Biochemist: The target is a DUF2796 domain-containing protein from Alphaproteobacteria, possibly just one domain of it, and the binder is an antibody Fv.

Target sequence: MKYLVFFLVLINISGYCDNHDNHHHEDHDHHHEDETKKKSLKAHQHGIGILNIAQQNNTIIFEFELPGYDVVGFEYKARKKEDVKKVKQAINTLSEYNNMFVINDEAKCKEKSNNSDIIIEGNHTEFRSKYILTCSNISNITKIKINYFETFSNSKKLNVNIVSKKIAKTYKLFSDNNIIKVKNYF

Starting design: VH: EVQLLESGGGVVQPGGSLRLSCAASGFDDDTPFSNWVRQAPGRGLEWVSAISGGGGNTYYADSVKGRFTISRDNSKNTLYLQMNSLRAEDTAVYYCAKQALEYIDGELRLGIYYWGQGTLVTVSS VL: DIVMTQSPLSLPVTPGEPASISCRSSQSLSFSFGRPRLDWYLQKPGQSPQLLIYLASNRFSGVPDRFSGSGSGTDFTLKISRVEAEDVGVYYCMQTNEHPYTFGQGTRLEIK

Here is the predicted structure of the unmutated complex.
Amino acid sequence: MKYLVFFLVLINISGYCDNHDNHHHEDHDHHHEDETKKKSLKAHQHGIGILNIAQQNNTIIFEFELPGYDVVGFEYKARKKEDVKKVKQAINTLSEYNNMFVINDEAKCKEKSNNSDIIIEGNHTEFRSKYILTCSNISNITKIKINYFETFSNSKKLNVNIVSKKIAKTYKLFSDNNIIKVKNYF
Amino acid sequence: EVQLLESGGGVVQPGGSLRLSCAASGFDDDTPFSNWVRQAPGRGLEWVSAISGGGGNTYYADSVKGRFTISRDNSKNTLYLQMNSLRAEDTAVYYCAKQALEYIDGELRLGIYYWGQGTLVTVSS
Amino acid sequence: DIVMTQSPLSLPVTPGEPASISCRSSQSLSFSFGRPRLDWYLQKPGQSPQLLIYLASNRFSGVPDRFSGSGSGTDFTLKISRVEAEDVGVYYCMQTNEHPYTFGQGTRLEIK
């Protein structure tokens, strides 16, 4: 089995969805309960980000999906010069993975790939970033410190999904509880 | 107006070294990633290296890893590529290319929009 | 590394007729949210590459609407609805889904 993260975010939607404007949405179908989609296109609440962590062999992938408000203090499209500058600064901040997380040194991880983007979904703006690290001792990952809350002061909560060959697990993190203990996960 | 200008190309023997520079002007803010891309004569484009906006993270194609070093000096708005242990297959025009965040059709989009004119490196005996 | 494969590599076209260029990647280019990180560039003779299409389907500013891009997953297409003489050059697809970024081999478009 390849990576779930590549395709799957569904694990962390275990049931929390803010918008209901629904009207409906059904998807493709049917899966069934659809509270479908409206802005359920993954409308994200202010103060709640998503982090997906997945293993593929000796690589570990971190994908952040962050509400625009949590990153820059607003969700609308940036049009004023000041707001555009905040978005540019946020993208630069996301381009340094140490602003977002640190893995314990024993795993000997080095970043292979980094990219970030600003994405508009419906009437909301999101920031997305993806970090791919290669670890020569990946089984020695025992803890991951999340720096996101210190980096972006509007952030309050992060829903974390971790998938490896051994486990699939979820966490809720906050600024005062920002370390994930992951001994034997990878 | 945004402009990128490469310099430092020339003729060098195999095993030699060159340092390329890319001077940037017209940017209001730092850009997130800056890249070197090369094109051997009569051949296609090959991405060579990238560096993050703060300079803390660098990325290299396998063909140059260990021989080339990308760096930047933000006080001079200049990107560098130090090329050591040059080989005949490094002969190419070298472009710098910068990622930027721009409005396009009313949407703010991140992409690699700015390219220099290139500087030629020839590695020949 | 993600391998990008273009076809055809040479594309002679009569002015006014359509052209289509294919690009296939060895891995899906969807960033987590399904937006393909696939760009198309045109390099006219003697010039630097210029961006035409980004994120598979979005035209860059100033690009004529006769250019369009489509595709998802691993298969992408650039179409020119009516080729003009100024469209001559080499077209490249490029992925930015992960480092190292990689280009297709290029498609040389020429007027018959």
């Amino acid at each position: 089995m390849k990576y779930l993260v590549f395709f799957l975010v569904l694990i962390n939607i275990s049931g929390y969805c803010d918008n209901h404007d629904n009207h409906h949405h059904e998807d493709h179908d049917h899966h069934h309960e659809d509270e479908t989609k409206k802005k359920s296109l993954k409308a994200h609440q202010h103060g709640i980000g998503i982090l997906n962590i997945a293993q593929q062999n000796n690589t570990i992938i971190f994908e952040f999906e962050l509400p625009g408000y949590d990153v820059v203090g607003f969700e609308y499209k940036a049009r004023k010069k000041e707001d555009v500058k905040k978005v540019k600064q946020a993208i630069n901040t996301l381009s340094e993975y140490n602003n977002m997380f640190v893995i314990n040194d024993e795993a000997k991880c080095k970043e292979k790939s980094n990219n970030s983007d600003i994405i508009i979904e419906g009437n909301h703006t999101e920031f997305r970033s993806k970090y791919i690290l290669t670890c020569s001792n990946i089984s020695n990952i025992t803890k991951i410190k999340i720096n996101y809350f210190e980096t972006f002061s509007n952030s309050k909560k992060l829903n974390v999904n971790i998938v490896s060959k051994k486990i699939a697990k979820t966490y809720k993190l906050f600024s005062d509880n920002n370390i994930i203990k992951v001994k034997n996960y990878f | 107006e945004v402009q990128l200008l490469e310099s430092g190309g020339g003729v060098v023997q195999p095993g030699g070294s060159l340092r390329l520079s890319c001077a940037a002007s017209g940017f209001d803010d730092d850009t997130p990633f800056s890249n070197w891309v090369r094109q051997a004569p009569g051949r296609g484009l090959e991405w060579v290296s990238a560096i993050s906006g703060g300079g803390g993270n660098t990325y290299y194609a396998d063909s140059v890893k260990g021989r080339f070093t990308i760096s930047r000096d933000n006080s001079k708005n200049t990107l560098y590529l130090q090329m050591n242990s040059l080989r005949a297959e490094d002969t190419a025009v070298y472009y710098c290319a910068k990622q930027a965040l721009e409005y396009i059709d009313g949407e703010l989009r991140l992409g690699i929009y700015y390219w220099g004119q290139g500087t030629l490196v020839t590695v020949s005996s | 590394d993600i391998v990008m494969t273009q076809s055809p590599l040479s594309l002679p076209v009569t002015p006014g007729e359509p052209a289509s260029i294919s690009c296939r990647s060895s891995q899906s280019l969807s960033f987590s949210f399904g937006r393909p990180r696939l760009d198309w560039y045109l390099q006219k003779p003697g010039q630097s590459p210029q961006l035409l299409i980004y994120l598979a389907s979005n035209r860059f500013s100033g690009v004529p609407d006769r250019f369009s891009g489509s595709g998802s997953g691993t298969d992408f297409t650039l179409k020119i609805s009516r080729v003009e003489a100024e469209d001559v050059g080499v077209y490249y697809c490029m992925q930015t889904n992960e480092h190292p970024y990689t280009f297709g081999q290029g498609t040389r478009l020429e007027i018959k």

How does this design sit on the target?

Structural biologist: Every structure and outcome here is computed by a prediction model, with no binding measured. Numbering is sequential along each chain. Binder residues carry HC or LC, for heavy or light chain, and the rest belong to the target.

The heavy chain covers a helix and the adjoining loop. HC L101, L108 and L110 lie against V87, K88 and I91, while HC S52, G54 and N57 hydrogen-bond to E96. The light chain covers the neighboring strands, with LC F31 and F33 against R128. LC R37 hydrogen-bonds to N115 and the S116 backbone and forms a salt bridge with D117.

Biochemist: What does HC S52D do in CDR-H2?

Structural biologist: Predicted affinity decreases sharply. The serine hydrogen-bonds to target E96, whereas with aspartate the model cannot place the binder reliably. Replacing a hydrogen-bond donor with a negative charge beside a glutamate probably causes repulsion. The starting design remains the current lead.

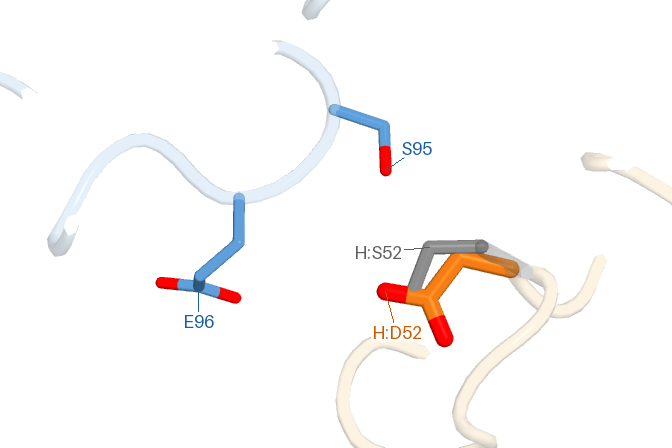
HC S52D near target S95 and E96, with the old side chain gray, the new one orange and target residues blue. The close-ups each come from a single predicted structure, whose polar contacts are dashed; the text counts only contacts that most of the models share.

Biochemist: And next door, HC G53Y?

Structural biologist: Predicted affinity is essentially unchanged. The glycine only grazes target S95 and E96, while the tyrosine rests against N92 on the helix. The binder repositions, giving HC G55 a backbone hydrogen bond to E96 but bringing HC K65 near the like-charged K110. Those effects may cancel, and the mutation is not kept.

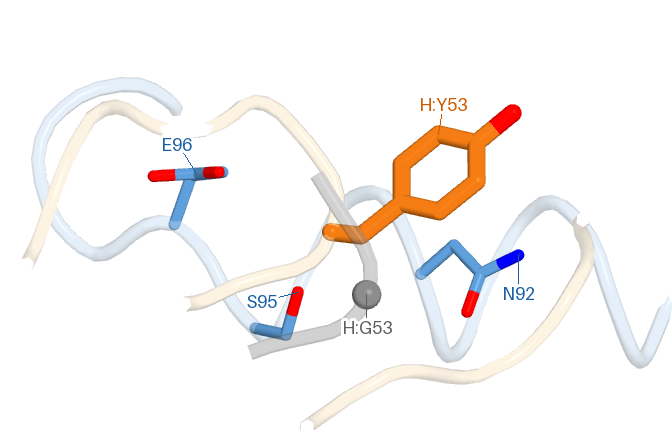
HC G53Y with target N92, S95 and E96.

Biochemist: How about HC L101Y/LC F31H, in CDR-H3 and CDR-L1?

Structural biologist: That candidate ranks level with the current lead, so neither mutation stays. At HC 101, tyrosine trades target V87 for I91 and retains K88. At LC 31, the smaller, more polar histidine keeps N115 but gives up R128, S129 and K130. As the binder adjusts, LC F33 reaches D117 and the LC N97 backbone bonds to S113, perhaps compensating.

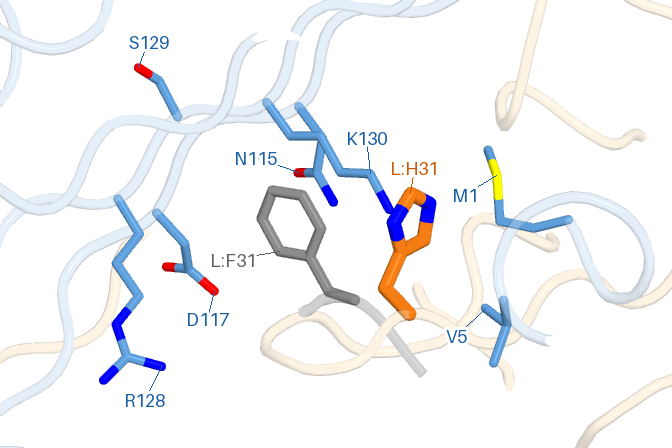
LC F31H with nearby target residues, including N115, R128, S129 and K130.

Biochemist: What happens with HC G53A/L110F?

Structural biologist: It comes out ahead in the prediction and becomes the current lead. Neither new side chain makes much contact. HC A53 only brushes target E96, and HC F110 skims S116, where the leucine lay against I91 and D117.

The binder settles differently, though. HC Y103 reaches I118, HC L108 reaches D117 and the HC G55 backbone bonds to E96, while LC F31 leaves N115. The benefit may come from this reseating, but it cannot be assigned to either mutation alone.

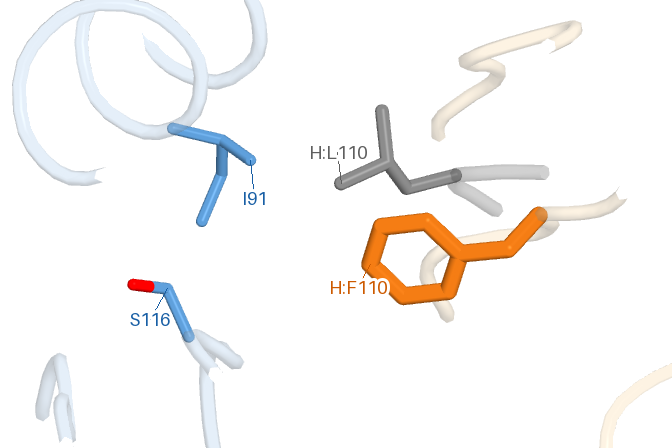
HC L110F with target I91 and S116, the old binder overlaid on the new pose.

Biochemist: From there, what about HC Y103T/LC E98D, one in each CDR3?

Structural biologist: This is a far poorer predicted binder, and both mutations are dropped. HC Y103 spans a nonpolar patch of target A78, V84, V87 and I118, whereas threonine hardly reaches V84. The binder moves, and HC L101 and L108 both lose I91. LC D98 preserves the glutamate's salt bridge with K112 and adds a hydrogen bond to S113. Losing the ring therefore looks the likelier cause, although the pair is not separated.

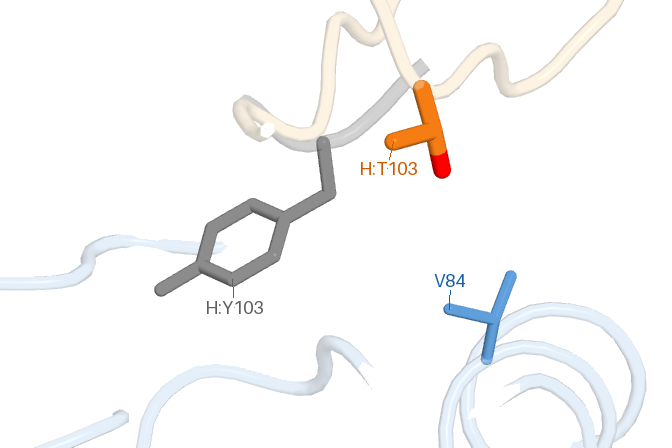
HC Y103T with target V84, the old binder overlaid on the new pose.

Biochemist: How does LC G34L fare in CDR-L1?

Structural biologist: Predicted affinity increases, and the leucine joins the current lead. Glycine has no consistent contact, while leucine lies against target N115 and R128. Its neighbor LC F33 releases N115 but gains contact with E65 and a backbone hydrogen bond to R128. Leucine plausibly fills empty space over the strands, where even a polar residue like arginine offers a hydrocarbon stem to lean on.

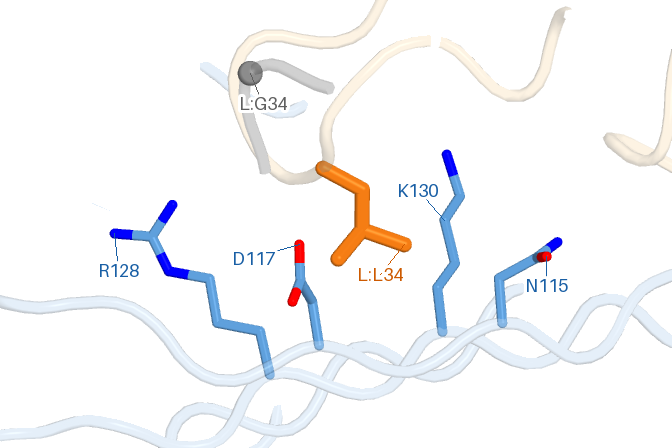
LC G34L with target N115, D117, R128 and K130, the old binder overlaid on the new pose.

Biochemist: And HC G56R, back in CDR-H2?

Structural biologist: It is expected to help, so it carries forward into the current lead. The glycine is scarcely in contact with target E96, whereas arginine lies against it, and HC N57 gains a hydrogen bond to N98. A positive side chain should suit this acidic spot, although the modelled contact is packing and no salt bridge appears.

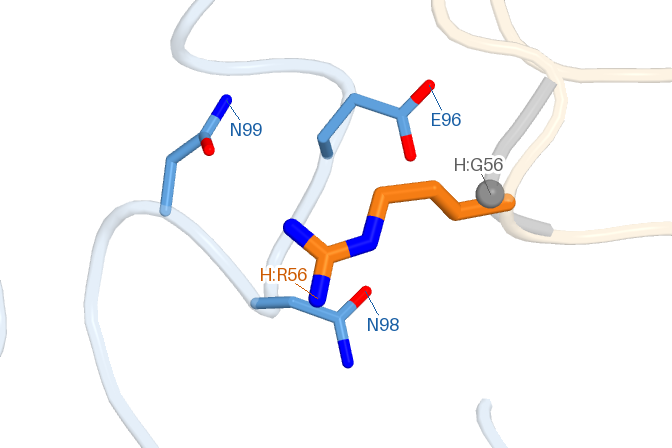
HC G56R with target E96, N98 and N99.

Biochemist: What does LC N97T do in CDR-L3?

Structural biologist: The ranking hardly moves, and asparagine stays. Both residues hydrogen-bond to target S113 and N115 through their own backbone, which probably explains why the side chain matters little.

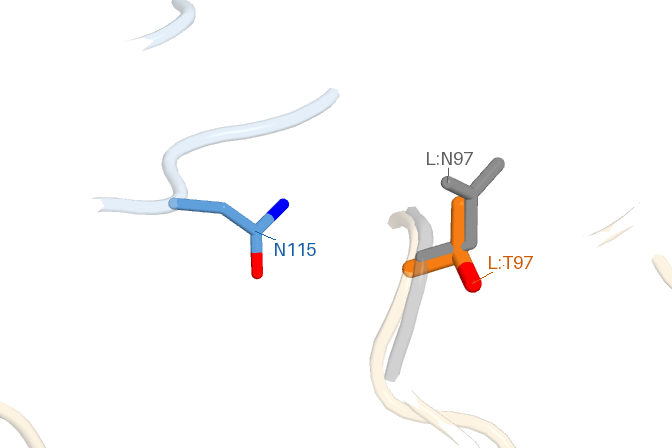
LC N97T beside target N115.

Biochemist: How about LC S30Y in CDR-L1?

Structural biologist: It comes out even in the prediction and is not kept. Serine just brushes target L4, while tyrosine meets Y16. Elsewhere, the HC T58 backbone bonds to K110 and HC A53 loses the contact with N92 that it has in the current lead. The new aromatic contact seems to bring no net benefit.

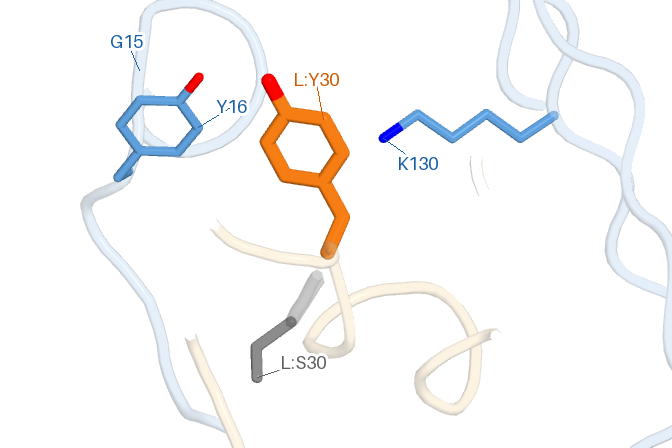
LC S30Y with target G15, Y16 and K130, the old binder overlaid on the new pose.

Biochemist: Further along that loop, what about LC R37Y?

Structural biologist: Predicted affinity holds steady, and the current lead stands. Arginine lies against target N115 and hydrogen-bonds to both it and the S116 backbone. Tyrosine retains only the packing on N115, and HC A53 slips off N92. Those hydrogen bonds appear dispensable, at least with a broad ring in their place.

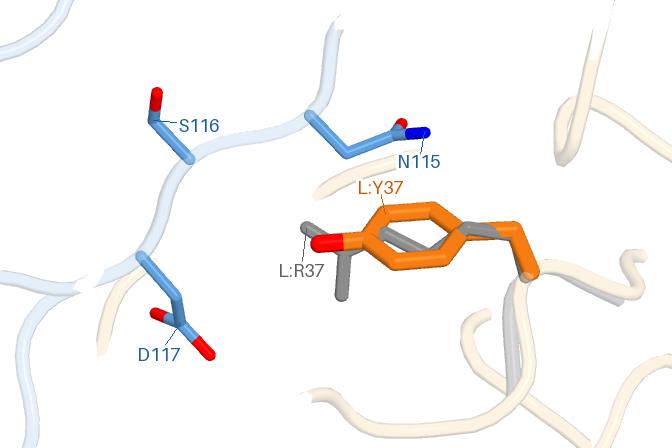
LC R37Y with target N115, S116 and D117.

Biochemist: What comes of HC G55R in CDR-H2?

Structural biologist: It ranks alongside the current lead and is set aside. The backbone hydrogen bond to target E96 survives, and the arginine side chain adds no contact. Being near an acidic residue is apparently not enough for a positive charge to pay off.

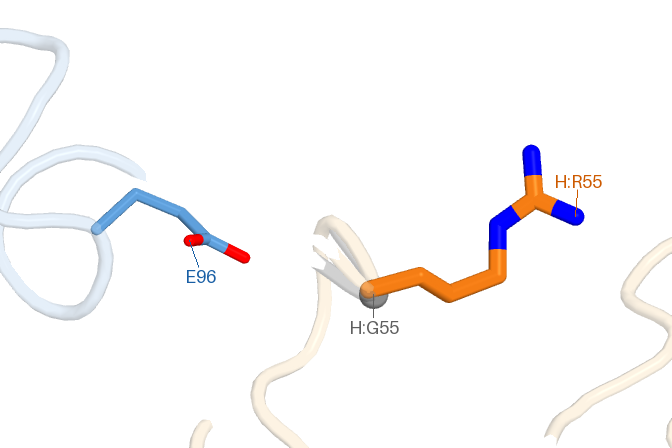
HC G55R beside target E96.

Biochemist: And its neighbor, HC G54N?

Structural biologist: That mutation is expected to hurt, so glycine stays. The backbone hydrogen bonds from both HC 54 and HC 55 to target E96 disappear, and the asparagine only grazes it. HC F33 also loses S95 and HC A53 loses N92, though HC Y103 gains a bond to the A78 backbone. Glycine may allow a close approach or a turn shape that a side chain disturbs.

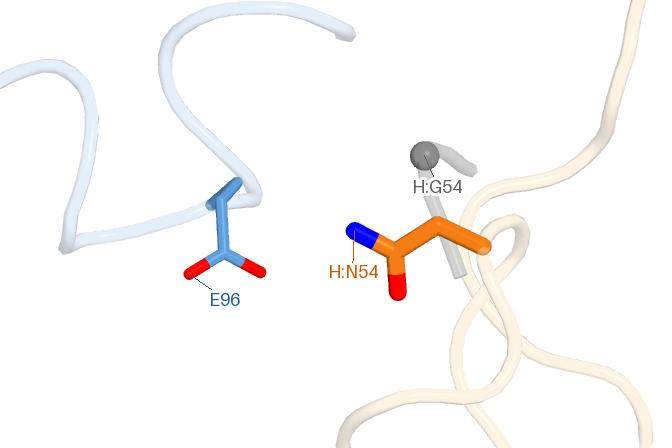
HC G54N beside target E96.

Biochemist: How does HC P32G/A53F do, across CDR-H1 and CDR-H2?

Structural biologist: It comes out behind in the prediction, and neither mutation is retained. The proline lightly contacts target I91, N92 and S95, and glycine only N92. HC F53 gives up alanine's contact with N92 and bonds to E96 through its backbone, while HC G55 loses its bond to E96 and HC F33 leaves S95.

Removing proline may loosen CDR-H1, or the ring may disturb CDR-H2. Tyrosine at HC 53 is tolerated in the starting design, so bulk alone is not a sufficient explanation.

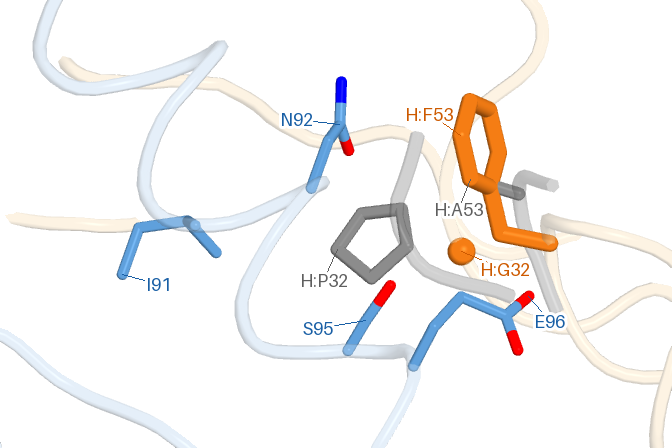
HC P32G/A53F with target I91, N92, S95 and E96.

Biochemist: What about LC F31S/H99Q, in CDR-L1 and CDR-L3?

Structural biologist: Predicted affinity stays about the same, so the current lead is unchanged. LC F31, by now resting on target F7, loses that contact as serine. LC Q99 keeps the backbone-to-backbone hydrogen bond with K112 and replaces histidine's other bond to that backbone with packing. The LC T96 backbone also gains a bond to N115. Neither original side chain looks essential, though losses and gains could be offsetting each other.

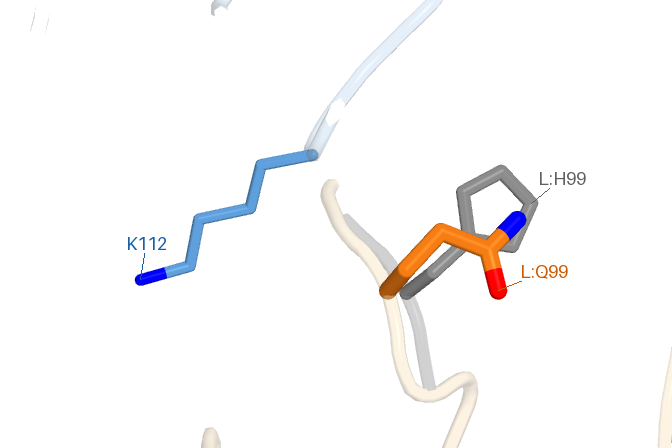
LC H99Q beside target K112.

Biochemist: And LC Q27Y in CDR-L1?

Structural biologist: It is neither a better nor a poorer predicted binder, and it is not adopted. Glutamine rests on target M1, tyrosine finds no lasting partner, and LC F33 loses S129. The contact with the target's N-terminus seems to count for little.

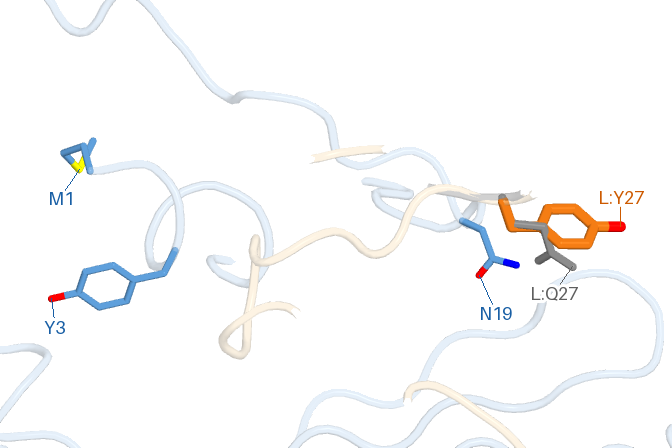
LC Q27Y with target M1, Y3 and N19.

Biochemist: What happens with LC R37L?

Structural biologist: It ranks worse, so arginine stays. Leucine keeps the contact with target N115 but loses the hydrogen bonds to N115 and S116. Tyrosine loses those too without a penalty, so they cannot be the whole reason. With leucine, HC F110 also leaves D117 and LC F33 leaves E63 and E65. A larger side chain may be needed to support those surrounding contacts.

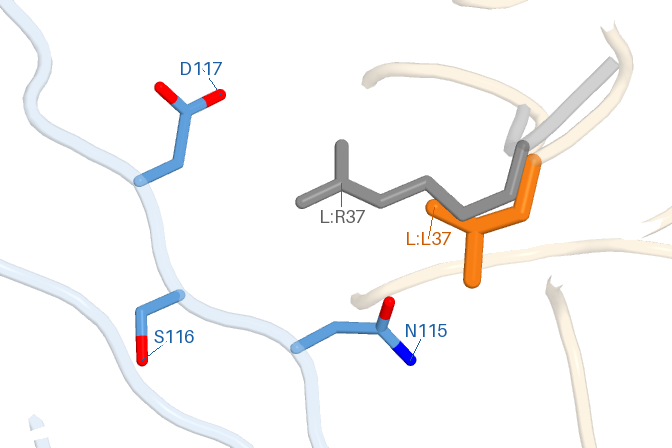
LC R37L with target N115, S116 and D117.

Biochemist: How about HC T31P/E102D, in CDR-H1 and CDR-H3?

Structural biologist: The prediction shows no real difference, and neither is kept. Threonine and proline both just skim target N92, and shortening the glutamate removes only a faint contact with K88. Both positions seem marginal to the interface.

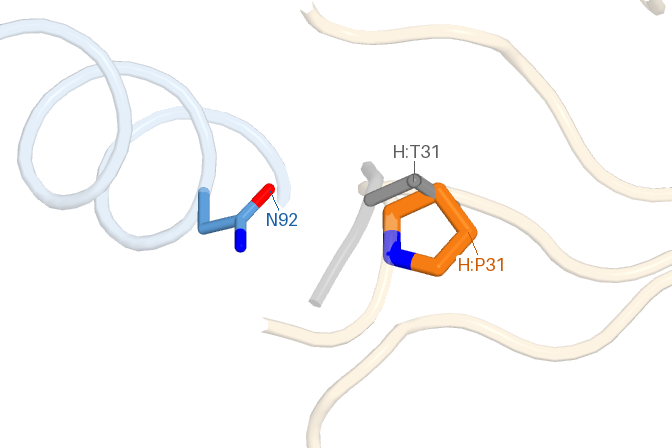
HC T31P beside target N92.

Biochemist: Which design is best overall?

Structural biologist: The current lead, carrying HC G53A/G56R/L110F and LC G34L. It is a far better predicted binder than the starting design, and its interface is modelled with confidence.

Final design: VH: EVQLLESGGGVVQPGGSLRLSCAASGFDDDTPFSNWVRQAPGRGLEWVSAISAGGRNTYYADSVKGRFTISRDNSKNTLYLQMNSLRAEDTAVYYCAKQALEYIDGELRFGIYYWGQGTLVTVSS VL: DIVMTQSPLSLPVTPGEPASISCRSSQSLSFSFLRPRLDWYLQKPGQSPQLLIYLASNRFSGVPDRFSGSGSGTDFTLKISRVEAEDVGVYYCMQTNEHPYTFGQGTRLEIK

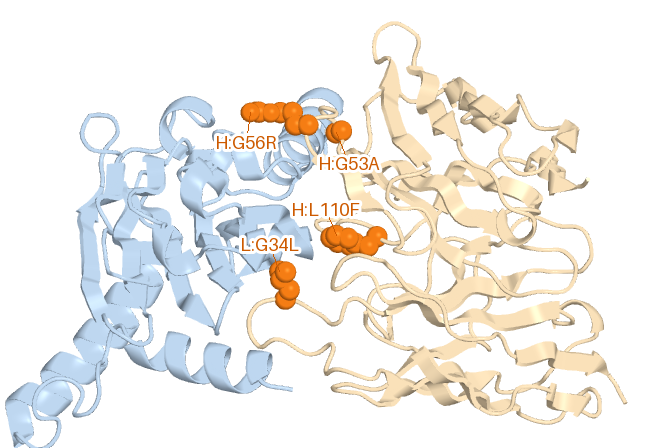
The whole final complex, with the target pale blue, the binder pale orange and side chains that differ from the start as orange spheres.

Biochemist: So what does this target want from a binder?

Structural biologist: Around target E96, the predictions favor hydrogen-bond donors, with serine at HC 52, asparagine at HC 57 and the backbone of HC 54 and 55, plus arginine at HC 56. They disfavor a negative charge at HC 52 and asparagine in place of HC G54.

Along the helix and out to I118, they favor nonpolar coverage from HC L101, L108 and especially the ring of HC Y103, though that evidence comes from a double mutation. HC A53 and F110 are supported only as a pair, and HC P32G/A53F is a pair to avoid.

Over the strands, they favor leucine at LC 34 beside the aromatic LC F33, and arginine or tyrosine rather than leucine at LC 37. Extra bulk at LC 27, LC 30 or HC 55 brings no predicted gain. It is favored where it meets the main site and reinforces neighboring contacts, as at LC 34 and HC 56.